Side-chain swaps in a nanobody against a bacterial ABM domain protein

The target is a bacterial ABM domain-containing protein, possibly one domain of a longer chain. The site is mostly helical and rich in acidic residues, with aromatic and aliphatic side chains among them.

Target sequence: MAFVVAATWKAKEGEEKRVEETIRIMTPLSRAEEGNLFYQAQVSPEDPRTFFLYEQYVDEAGYEAHKATSYFQENVFDYIIEYLEERSVKTYTTIDV

Starting nanobody (VHH): QVQLQESGGGLVQAGGSLRLSCAASGSISSIASNGWYRQAPGKEREFVAAIAKGGDTDYRDSVKGRFTISRDNAKNTVYLQMNSLKPEDTAVYYCAAGTRPDGRPKRYWGQGTQVTVSS

Predicted starting complex, target first:
Amino acid sequence: MAFVVAATWKAKEGEEKRVEETIRIMTPLSRAEEGNLFYQAQVSPEDPRTFFLYEQYVDEAGYEAHKATSYFQENVFDYIIEYLEERSVKTYTTIDV
Amino acid sequence: QVQLQESGGGLVQAGGSLRLSCAASGSISSIASNGWYRQAPGKEREFVAAIAKGGDTDYRDSVKGRFTISRDNAKNTVYLQMNSLKPEDTAVYYCAAGTRPDGRPKRYWGQGTQVTVSS
């Protein structure tokens, strides 16, 4: 069973490249975390300002560790949030089959 | 160039409440976010809550619904309202300010304030 994070980031008009660049920085760092199982961001083909980040962690503590990293705080709360018009985060656990 | 001063820590019984304050001075216009972290003896420092310049917030899941971060821009002060406190919340609480001068991240930290929750 994995802990799932589904985040939507909608860039302010004209900030799409800024958001993509931030995601490009965060992706390899996040994938290297001991508690990370999967980390993949996507952009909507219908709306180039809408990004979806799909993440899986070994458990909730893995996600808490992700949020506690310096690069998460520096790139998200210190930086990219000012350029988003919308940010949502939802959590799930996997249904293993 | 940013100075942070925490206050409001202390001893409280389980189920009680405390409000921590973090007053900022210096180059405060450069602050992009404020946050609270905590460190218990023998443990690594952990994230508690953050608030961005635009008001968006984030919380450690174990405190969500019990703790509230807020900011008073007129007083240059960030608060952490801590309700329904548990012994596990015992730690030194540090406030932080994130800045990004010239596009390079730089964070400032307060000295910490002790919160002790007795059972």

Every structure and binding outcome described here is computed, not measured. Numbering runs sequentially along each chain, not by an antibody scheme, and residues belong to the binder unless assigned to the target. Each variant is built on and compared with the incumbent, the best design so far.

In CDR2, K53 grazes target E82 and D56 rests on target I81. May I ask whether K53R/D56L is bad news for predicted binding?

Prediction: No, it's good news, and this variant becomes the incumbent. R53 forms a salt bridge with target E82, while L56 lies against target I81. Better charge pairing and a better hydrophobic match may both help, but their effects cannot be separated.

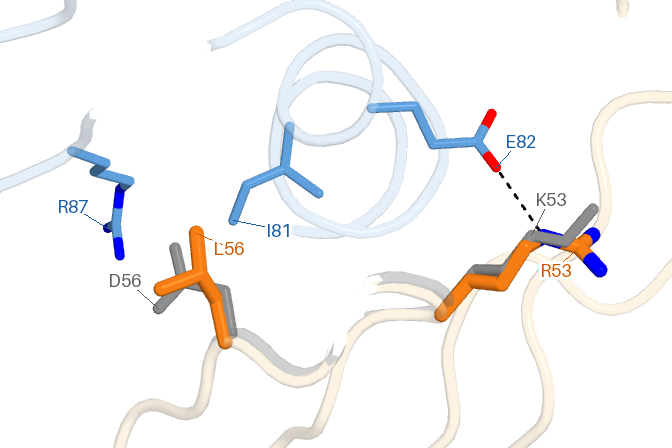
K53R/D56L beside target I81, E82 and R87, with old side chains gray, new ones orange and target residues blue. Here and below, any dashes link polar atoms that lie close in one sampled model; the discussion ignores those that don't recur across predictions.

G98, in CDR3, only brushes target D78. Tell me, does the G98K variant gain or lose predicted affinity?

Prediction: It loses a great deal, and the incumbent stays. No reliable binding pose emerges. Although lysine could complement the aspartate, there may be no room for it, or the loop may need glycine's flexibility.

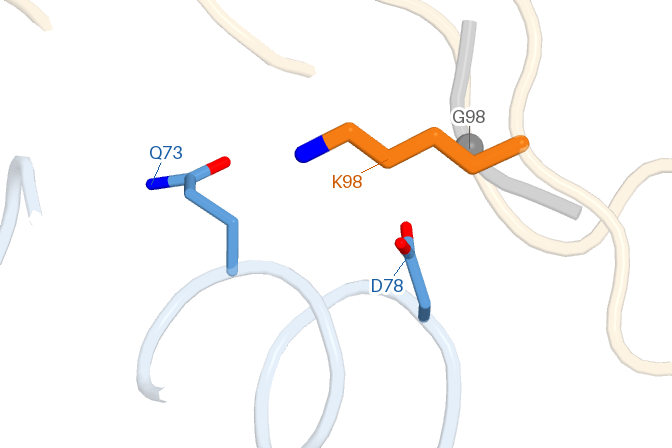
G98K with target Q73 and D78.

T57, in CDR2, makes glancing contact with target F77, as G98 does with target D78. Does the T57P/G98K variant lose predicted affinity?

Prediction: Yes, heavily, and it is dropped. The binder cannot be placed with confidence. Since G98K does this alone, the proline's own effect remains unknown.

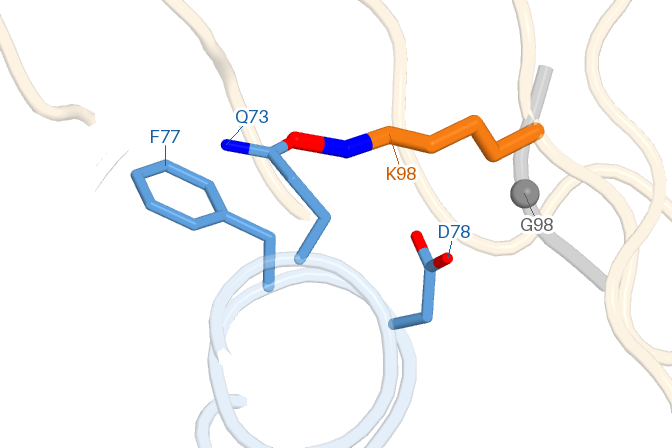
The G98K swap of this pair, with target Q73, F77 and D78.

A52, in CDR2, sits against target F77 and I81. Is A52I bad news for modelled binding?

Prediction: No, it's good news, and the swap is carried forward. I52 touches the same two residues, probably covering their hydrophobic surface more fully than a methyl group can. Elsewhere, F47 gains contact with target F77, R53 settles against target E82, and R107 hydrogen-bonds to target Q73.

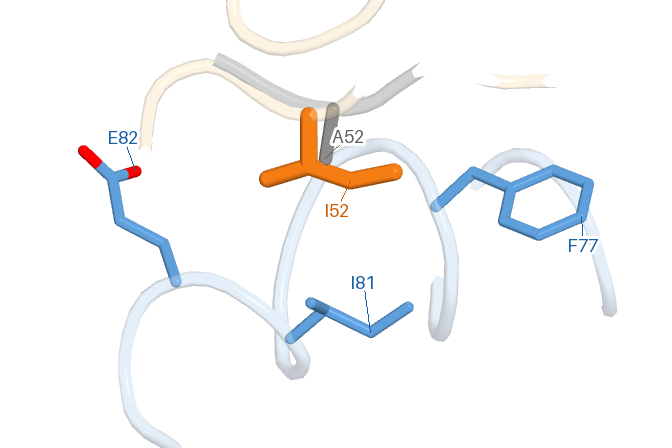
A52I with target F77, I81 and E82.

R100, in CDR3, lies against target Y79. Is the R100L variant expected to gain or lose affinity?

Prediction: It loses affinity sharply, so R100 stays. With no dependable pose, leucine's contacts are unknown. A shorter, nonpolar side chain may suit this acidic surface less well than arginine does.

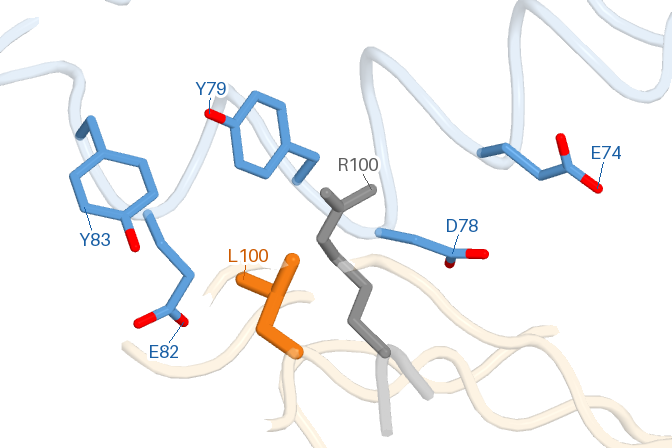
R100L with target E74, D78, Y79, E82 and Y83.

G54, in CDR2, has no consistent contact with the target. Does the G54N variant lose predicted affinity?

Prediction: No, it gains affinity and becomes the incumbent. N54 only skims target I81 and E82, so the contacts do not really explain the gain.

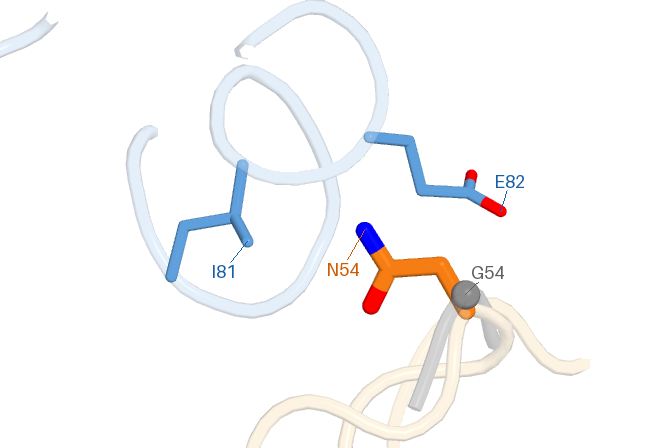
G54N with target I81 and E82.

L56, in CDR2, leans on target I81. Would L56I be bad news for computed binding?

Prediction: No, neither good nor bad, and the incumbent keeps L56. Isoleucine also meets target I81, while I52 gains contact with target E82 and framework D61 loses its packing against target E60. The two similar hydrophobic side chains seem to serve about equally well.

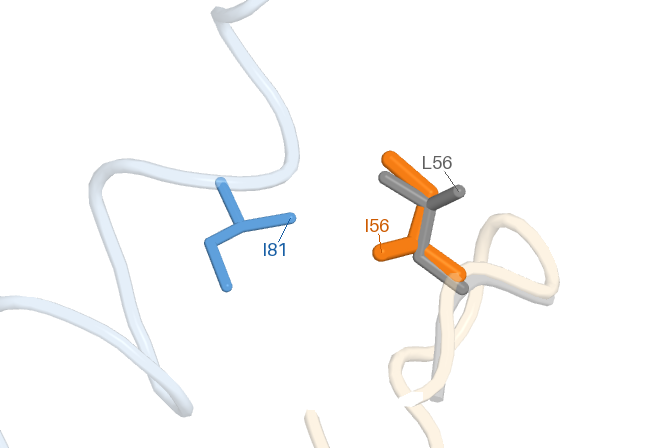
L56I with target I81.

R107, in CDR3, touches and hydrogen-bonds to target Q73 and forms a salt bridge with target D78. Tell me, does the R107Q variant gain or lose modelled affinity?

Prediction: It loses affinity and is set aside. Q107 still touches target Q73 but makes neither polar link, and D61 no longer packs against target E60. Removing the positive charge beside an aspartate is a likely cause.

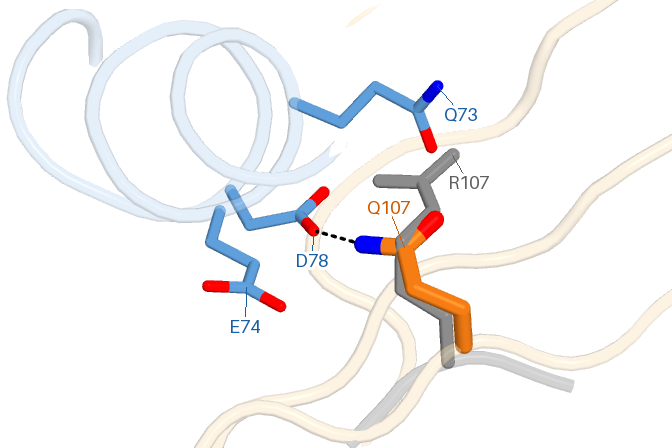
R107Q with target Q73, E74 and D78.

R100 now rests against target D78 and Y79 and hydrogen-bonds to the backbone of target E74. Does the R100Y variant lose predicted affinity?

Prediction: Yes, affinity is lost, and the incumbent stands. Of those partners, tyrosine keeps only target Y79. N54 gains a hydrogen bond to the backbone of target I81, while F47 loses target A68. As with leucine, packing alone seems a poor substitute for arginine's reach, charge and hydrogen bonding.

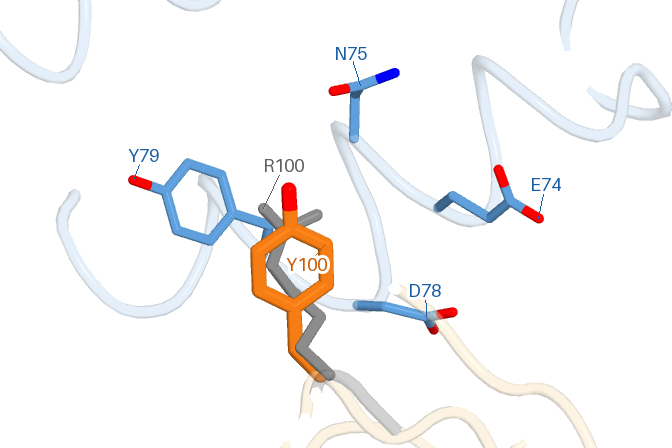
R100Y with target E74, N75, D78 and Y79.

P105, in CDR3, sits on target E74. May I ask whether P105Y is bad news for predicted binding?

Prediction: Yes, very bad news, so proline stays. Y105 keeps target E74 and adds packing and a hydrogen bond with target D78. Y37 gains a hydrogen bond to target Q73, while F47 and D61 lose their packing against target A68 and E60, respectively. These contacts hardly explain so large a loss; proline's rigid ring may be holding the loop in shape.

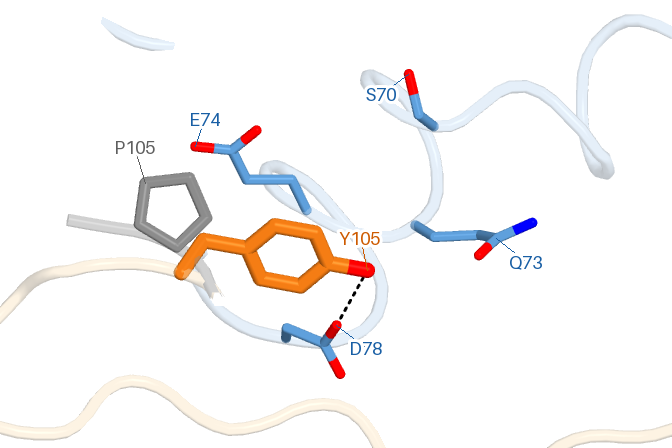
P105Y with target S70, Q73, E74 and D78.

A32, in CDR1, rests on target D78, which G98 just reaches. Does the A32T/G98Y variant gain or lose computed affinity?

Prediction: It loses a great deal and is discarded. No trustworthy pose results. Tyrosine may disturb position 98 as lysine seems to, but the branched threonine could also contribute.

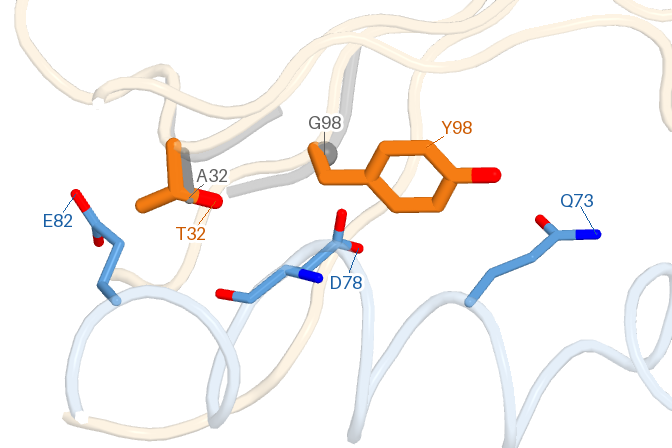
A32T/G98Y overlaid on the earlier design's pose, with target Q73, D78 and E82.

I52 covers target F77 and I81, while R107 links to target Q73 and D78. Does the I52R/R107I variant lose predicted affinity?

Prediction: Yes, severely, and neither swap is kept. The binder's placement is uncertain. One swap puts charge on a hydrophobic patch and the other removes a salt-bridge partner, so either or both could be responsible.

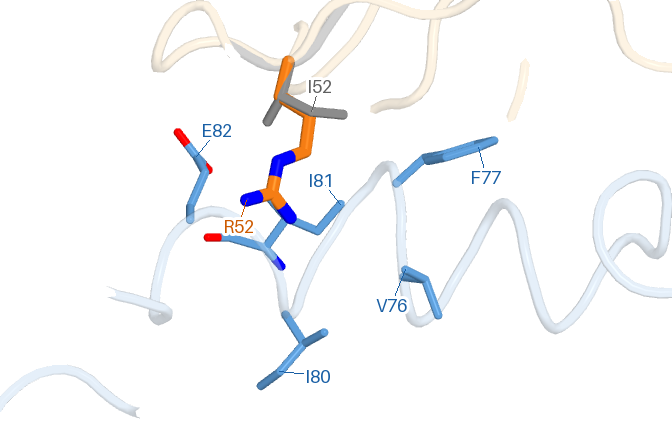
I52R overlaid on the earlier design's pose, with target V76, F77, I80, I81 and E82.

G98 lies at the fringe of target D78. Is G98S bad news for modelled binding?

Prediction: Yes, very bad news, and glycine remains. Again there is no reliable pose. Failure with even a small, neutral side chain suggests very tight space or a backbone shape that only glycine readily adopts.

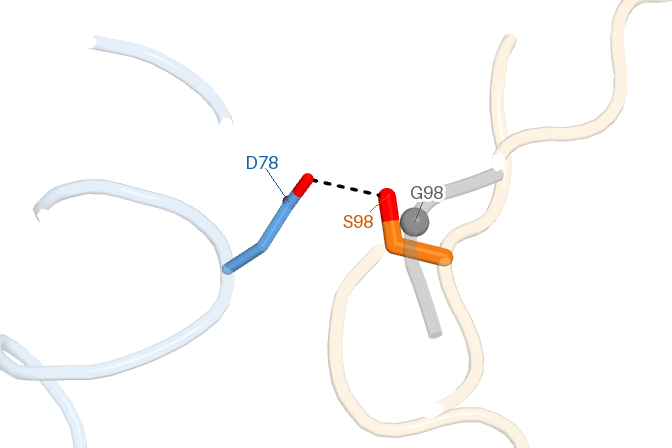
G98S with target D78.

I52 nestles against target F77 and I81. Tell me, does the I52A variant gain or lose predicted affinity?

Prediction: It loses heavily, so isoleucine stays. Alanine still touches both residues, but F47 loses target F77. N54 gains a hydrogen bond to the backbone of target I81, and D61 comes near the like-charged target E64. Together with A52I, this suggests that hydrophobic bulk here supports the surrounding packing.

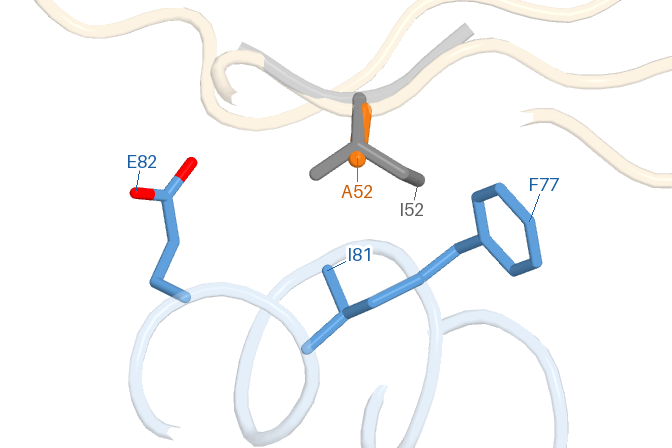
I52A with target F77, I81 and E82.

L56 contacts target I81, and R107 engages target Q73 and D78. Does the L56V/R107D variant lose computed affinity?

Prediction: Yes, by a wide margin, and the incumbent holds. The complex cannot be modelled confidently. Aspartate may repel target D78, consistent with the loss for R107Q, though the shorter valine's share is unknown.

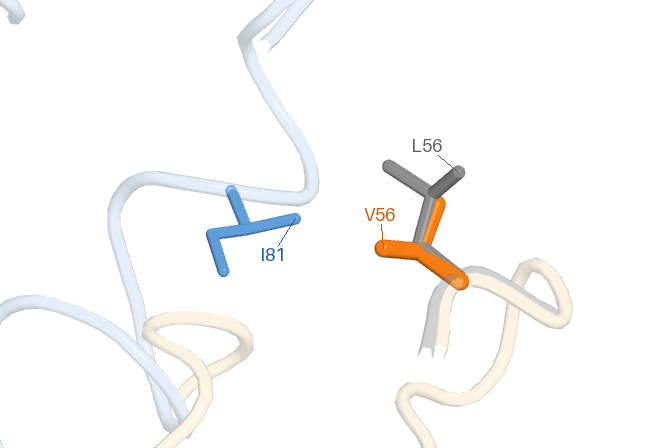
L56V overlaid on the earlier design's pose, with target I81.

S33, in CDR1, touches target F77 and hydrogen-bonds to target D78. Would S33A be bad news for predicted binding?

Prediction: Yes, it's bad news, and serine is retained. Alanine still meets target F77 but lacks the hydroxyl for the hydrogen bond, which probably explains the loss. F47 also loses contact with target A68.

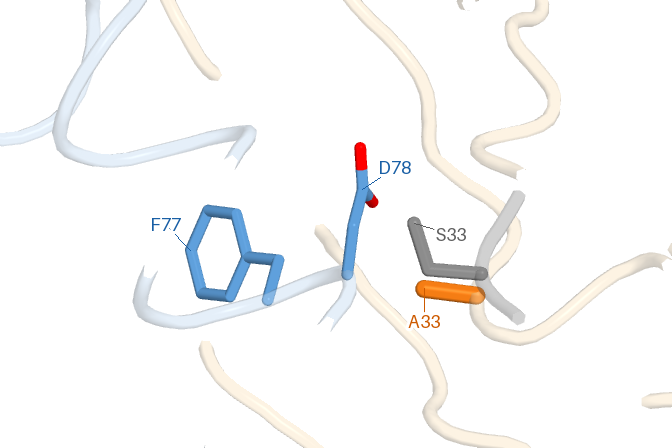
S33A with target F77 and D78.

The best design overall carries A52I/K53R/G54N/D56L. It is predicted to bind far better than the start, with a confidently modelled interface.

Its sequence: QVQLQESGGGLVQAGGSLRLSCAASGSISSIASNGWYRQAPGKEREFVAAIIRNGLTDYRDSVKGRFTISRDNAKNTVYLQMNSLKPEDTAVYYCAAGTRPDGRPKRYWGQGTQVTVSS

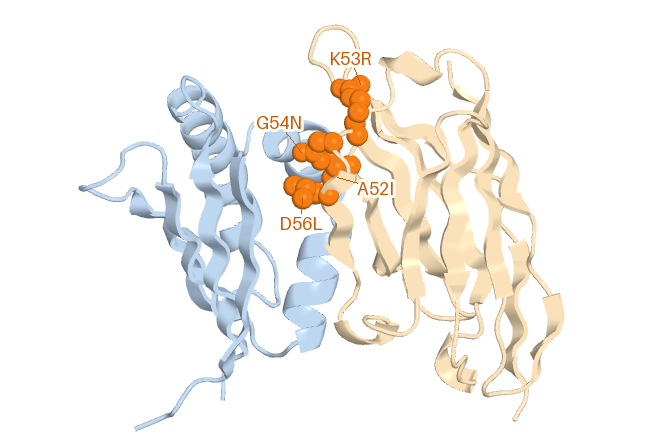
The whole final complex, target pale blue and binder pale orange, with the A52I/K53R/G54N/D56L side chains as orange spheres.

Against this target, the predictions favor hydrophobic cover for target F77 and I81, with isoleucine at binder position 52 and leucine or isoleucine at 56. Along the acidic helix they favor S33 and R107 as polar partners for target D78, and R100 reaching target E74 and Y79. R53 pairs with target E82, although its benefit is seen only together with L56, and asparagine is preferred to glycine at 54 for unclear reasons. Y37, F47, A50 and the stretch from D58 to D61 also line the modelled interface, but no swap tests them.

The predictions argue against shrinking I52, removing the hydroxyl of S33, or trading away the arginines at 100 and 107. They also favor keeping G98 and P105, which may matter more for the shape of CDR3 than for anything they touch.